Engineer: One tyrosine on our target, a GIY-YIG domain-containing protein from ants (Formicidae), nestles against the first two helices of a 67-residue minibinder.

The target: MTNVIYRLNCNDCDKSYIGQTKRHLRIRVNEHKNDVKKHESMHSVVSTHRLNNNHEFDFSSPMVLHNEKYYKKRDISEMFFIKKYKNNINLQKDTERLPDVYNGIIDLT

The starting binder: MSPKERAEKQAIADKHHRDVAKMLLKELKKMTSKLDATAFILRVIQRAGEMSMVIMGEDTLEEYYAD

Analyst: That is the target's Tyr102. Every structure and outcome here is computed, not measured.

Engineer: What's the binding outcome of tyrosine in place of the binder's Ile41, with lysine in place of Asp67?

Analyst: A large predicted reduction. Ile41, on helix 2, rests against target Ile105 and Thr109, while the terminal Asp67 grazes target Lys22 and Arg23. This candidate cannot be placed reliably, so its contacts are unknown and neither change can be singled out.

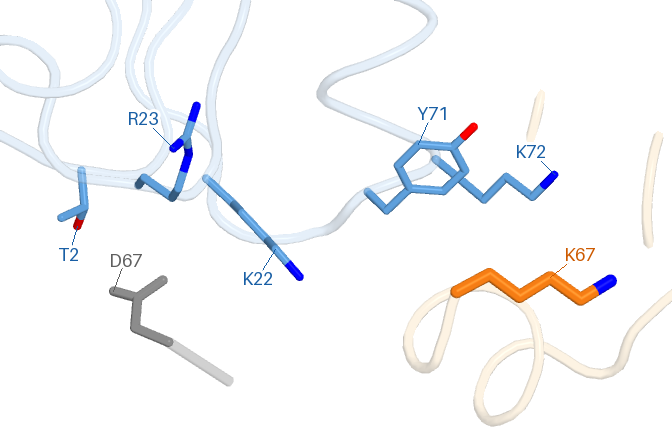
Lysine in place of Asp67, overlaid on the earlier pose near target Lys22 and Arg23, with the old side chain gray, the new orange and target residues blue. Here and below, any dashes link polar atoms that lie close in one sampled model; the text counts only contacts that most of the models share.

Engineer: Does valine in place of Ile41 reduce the binder's hold?

Analyst: No, the predicted hold becomes firmer. Valine keeps target Ile105 and Thr109 and adds Phe80, so a smaller branched side chain may seat the helix better. This becomes the running best.

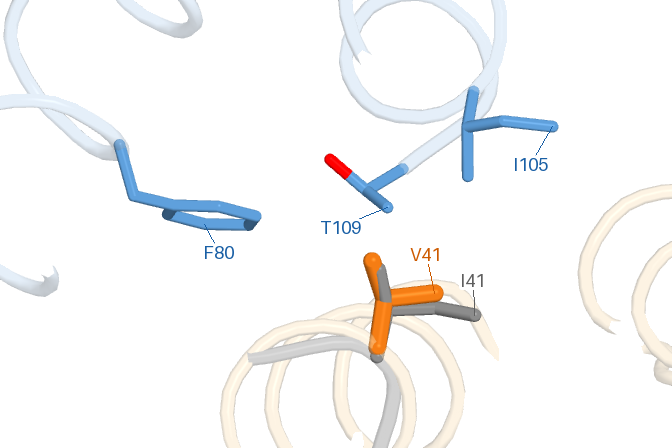
Valine in place of Ile41, with target Phe80, Ile105 and Thr109.

Engineer: Where does glutamate in place of Leu28 stand relative to the running best?

Analyst: Level in predicted binding, so it isn't kept. On helix 1, leucine meets target Leu108, and glutamate meets Ile105 too. Its methylene groups may supply enough nonpolar surface.

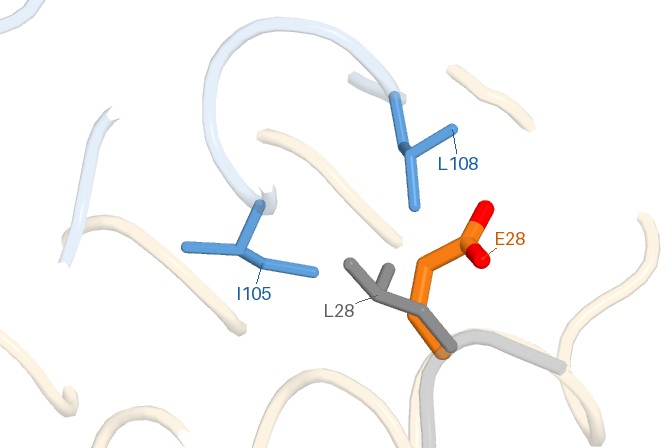
Glutamate in place of Leu28, with target Ile105 and Leu108.

Engineer: Does the candidate with phenylalanine in place of Leu42 hold on more tightly?

Analyst: Seemingly not; its modelled grip loosens greatly. Either side chain sits among target His66, Ser77, Phe80 and Phe81. With the ring, however, binder Thr38 and Val41 leave Phe80, and binder Gln46 loses its hydrogen bond to the target's Lys73 backbone. The bulk probably displaces helix 2.

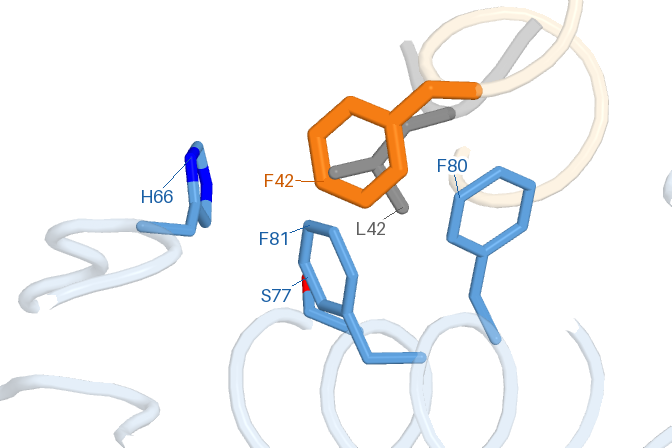
Phenylalanine in place of Leu42, with target His66, Ser77, Phe80 and Phe81.

Engineer: Would methionine in place of Leu24 make the binder better?

Analyst: Probably not; it looks unchanged. Both reach from helix 1 to target Tyr102 and Ile105, suggesting that a similarly sized hydrophobic chain does the same job. Leucine stays.

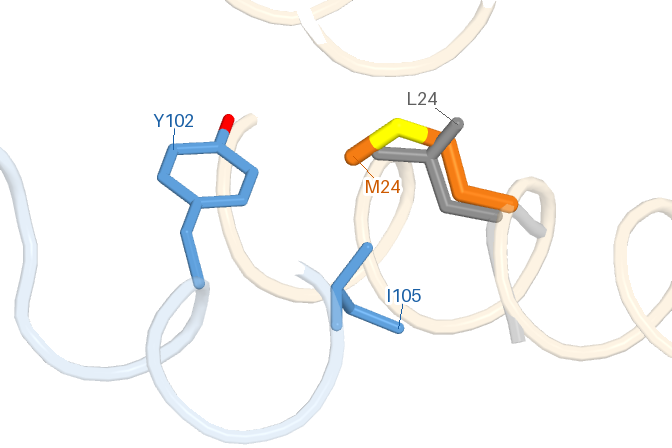
Methionine in place of Leu24, with target Tyr102 and Ile105.

Engineer: What does leucine in place of Lys34 do to binding?

Analyst: A reduction is predicted. Lys34, on helix 2, lies against target Thr109 and hydrogen-bonds to its backbone. Leucine's side chain cannot donate that bond and only brushes target Leu108, which plausibly explains the loss.

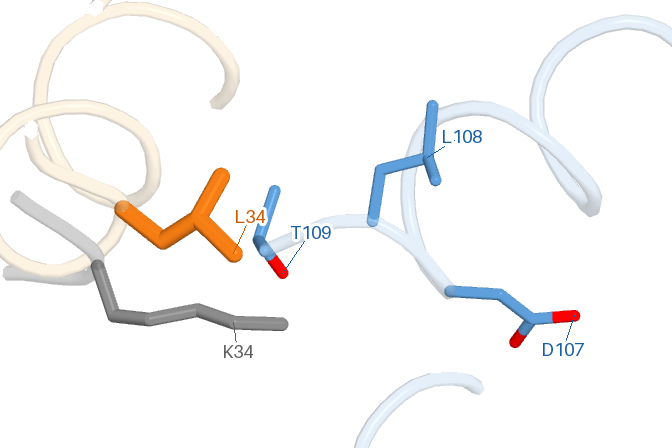
Leucine in place of Lys34, with target Asp107, Leu108 and Thr109.

Engineer: Do valine in place of Leu28 and leucine in place of Glu50 weaken the hold?

Analyst: No, the computed hold is firmer, and both join the running best. Valine preserves the contact with target Leu108. On helix 2, position 50 trades a salt bridge with target Lys73 for packing, presumably along the lysine's hydrocarbon stem. Binder Gln46 also gains a hydrogen bond to target Ser77. Neither change can take sole credit.

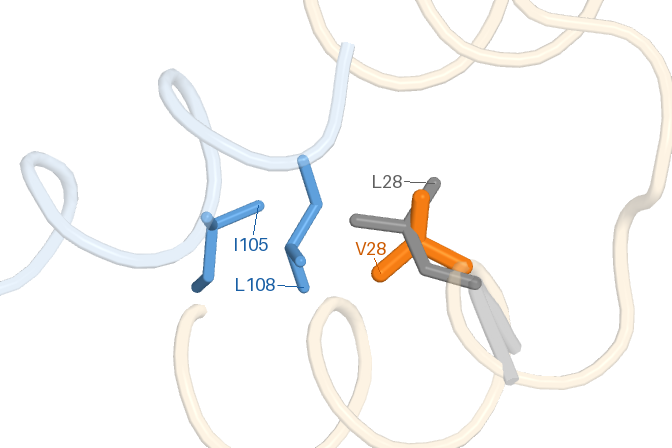
Valine in place of Leu28, with target Ile105 and Leu108.

Engineer: How does tryptophan in place of Gln46 compare with the running best?

Analyst: It is predicted to fall behind. Glutamine, on helix 2, hydrogen-bonds to target Ser77 and the Lys73 backbone. Tryptophan lies against target Lys72, Lys73 and Ile76 but makes neither bond, and packing apparently cannot compensate.

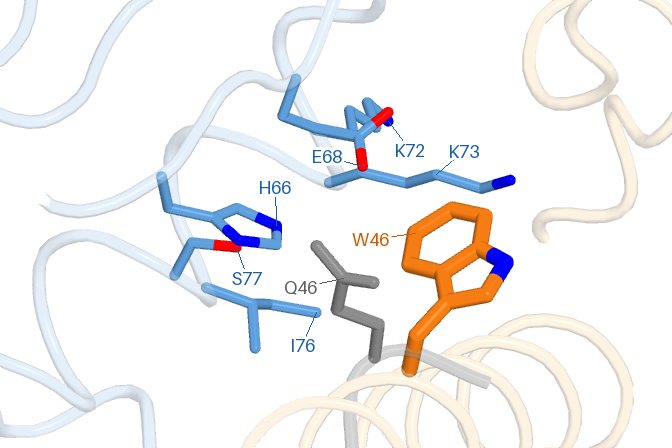
Tryptophan in place of Gln46, with target Lys72, Lys73, Ile76 and Ser77.

Engineer: Is the grip tighter with valine in place of His17?

Analyst: Seemingly not; the predicted grip stays similar, and histidine remains. Valine retains this helix 1 position's contacts with target Pro99 and Tyr102 but drops the hydrogen bond to the tyrosine, which may be dispensable.

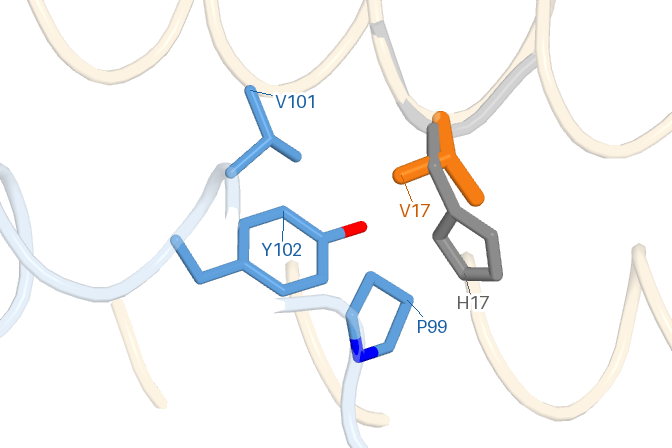
Valine in place of His17, with target Pro99, Val101 and Tyr102.

Engineer: Would glutamate in place of Leu24 improve the binder?

Analyst: Probably not; it looks worse. Glutamate loses target Tyr102 and scarcely reaches Ile105. Since leucine and methionine cover both, this patch seems to need a nonpolar partner.

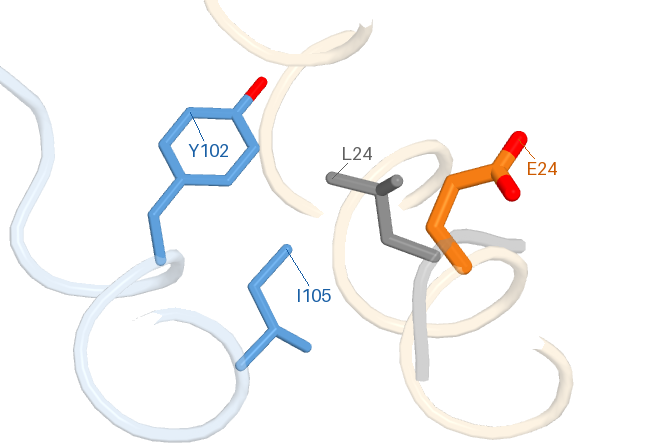
Glutamate in place of Leu24, with target Tyr102 and Ile105.

Engineer: What comes of aspartate in place of Thr38 plus glutamate in place of Gln46?

Analyst: Lower predicted binding. Position 38, on helix 2, shifts from target Phe80 to Thr109. Glu46 forms a salt bridge with target Lys73, but loses the backbone hydrogen bond and sits near the target's negatively charged Glu68. Either change could be responsible.

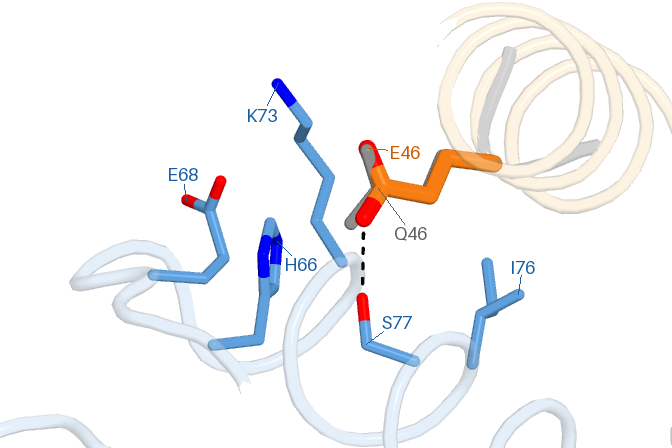
Glutamate in place of Gln46, with target Glu68, Lys73 and Ser77.

Engineer: Is the hold reduced by aspartate in place of Leu50 with tryptophan in place of Asp59?

Analyst: No, the modelled hold is about the same, and neither is kept. Asp50 swaps packing against target Lys73 for a salt bridge. In the binder's loop, Asp59 has a backbone hydrogen bond with target Lys72, whereas tryptophan finds no consistent partner. The effects may be small or may cancel.

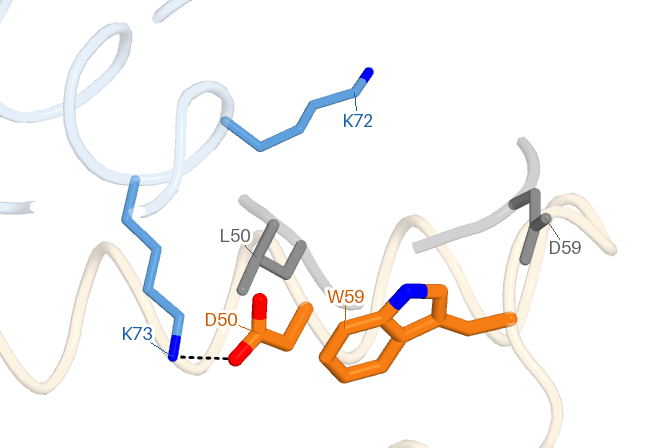
Aspartate in place of Leu50 and tryptophan in place of Asp59, with target Lys72 and Lys73.

Engineer: Where does a candidate with tryptophan in place of both Ala48 and Glu63 stand?

Analyst: Far behind the running best, by prediction. Position 48, on helix 2, only skims target Tyr102 either way. On helix 3, Glu63 hydrogen-bonds to the backbone of target Tyr71 and Lys72; tryptophan gives that up and leans on Lys72, Lys73 and Ile76. Lost bonds or crowding at either position might be the cause.

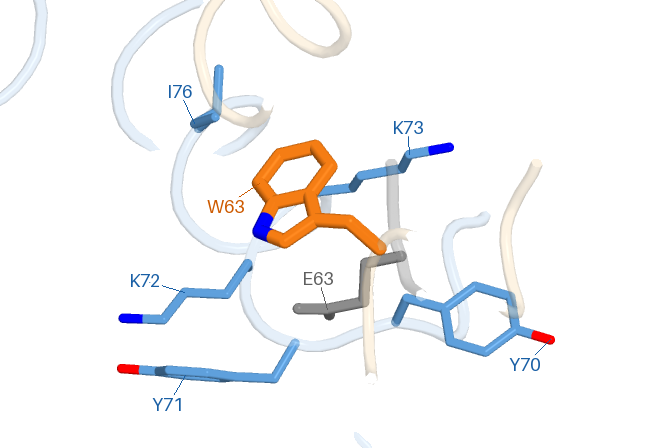
Tryptophan in place of Glu63, with target Tyr71, Lys72, Lys73 and Ile76.

Engineer: Does phenylalanine in place of Ala21, together with tryptophan in place of Gln46, tighten the grip?

Analyst: Seemingly not; the expected grip is much looser. On helix 1, phenylalanine adds target Gly104 and Ile105 to alanine's partners, Val101 and Tyr102, while Trp46 again lacks glutamine's hydrogen bonds. The drop exceeds that with tryptophan alone, so the phenyl ring may wedge the surfaces apart.

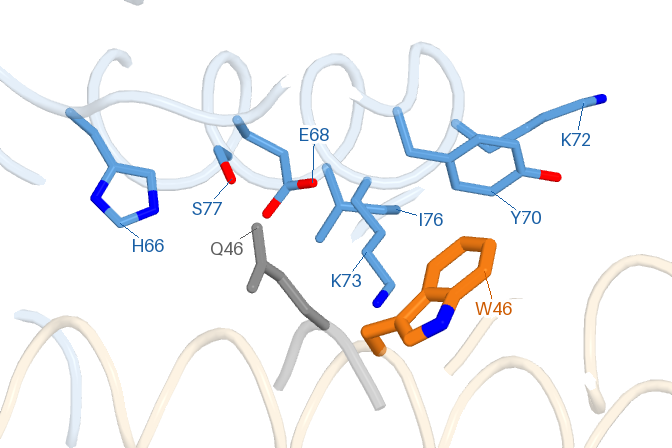
Tryptophan in place of Gln46, with target Tyr70, Lys72, Lys73, Ile76 and Ser77.

Engineer: Would isoleucine in place of Asp59 make a better binder?

Analyst: Probably, yes, and it enters the running best. The loop exchanges its backbone hydrogen bond with target Lys72 for packing, and binder Leu50 gains target Tyr70. A compact aliphatic group may suit the lysine's stem, where tryptophan fails to settle.

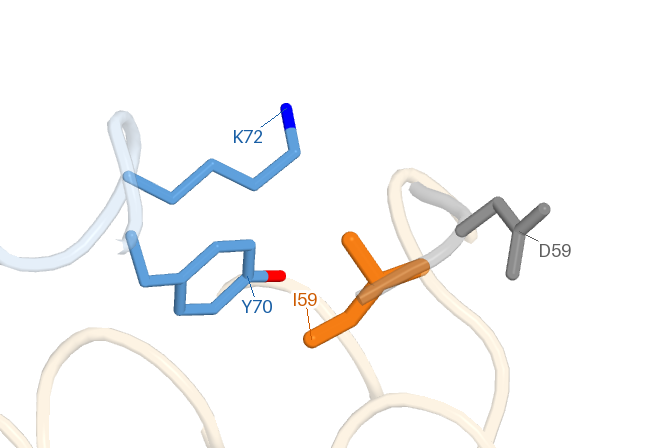
Isoleucine in place of Asp59, with target Tyr70 and Lys72.

Engineer: What's the binding outcome of serine in place of Ala37?

Analyst: No meaningful shift is predicted, so alanine stays. On helix 2, alanine grazes target Thr109, and serine grazes Leu108 as well, probably too lightly to matter.

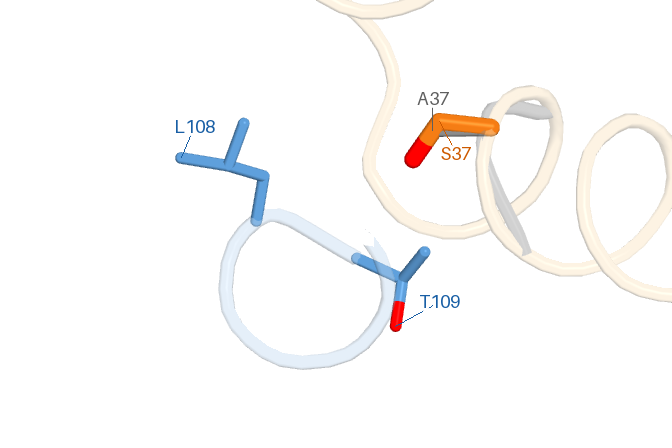
Serine in place of Ala37, with target Leu108 and Thr109.

Engineer: Which candidate is best overall?

Analyst: The one carrying Val28, Val41, Leu50 and Ile59. It is predicted to bind far better than the start, with a confidently modelled interface.

Its sequence: MSPKERAEKQAIADKHHRDVAKMLLKEVKKMTSKLDATAFVLRVIQRAGLMSMVIMGEITLEEYYAD

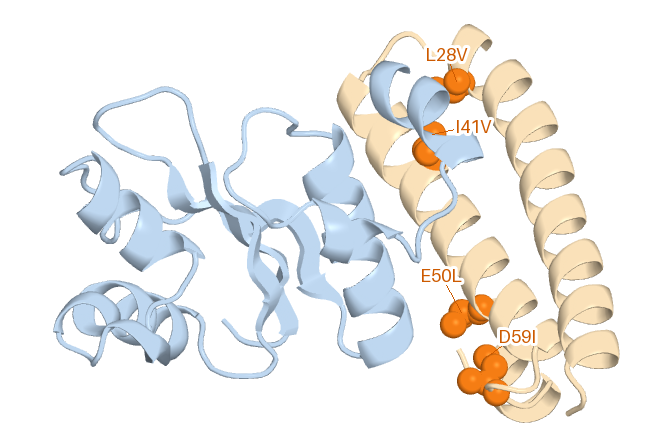
The whole final complex, with the target pale blue, the binder pale orange and side chains that differ from the start as orange spheres.

Engineer: What does this target want from a binder?

Analyst: The predictions favor modestly sized nonpolar side chains against the target's Phe80, Phe81, Tyr102 and Ile105: leucine or methionine at binder position 24, valine at 41 and leucine at 42. They also favor hydrogen-bond donors in binder Gln46 and Lys34. Near target Lys72 and Lys73, isoleucine suits binder position 59, and leucine at 50 fits, though its own contribution is uncertain. Binder positions 17, 28 and 37 look more tolerant.

They disfavor glutamate at 24, leucine at 34, phenylalanine at 42 and tryptophan at 46. Aromatics at 21, 41, 48 and 63, and acids at 38 and 46, also look risky, though that evidence comes only from paired changes.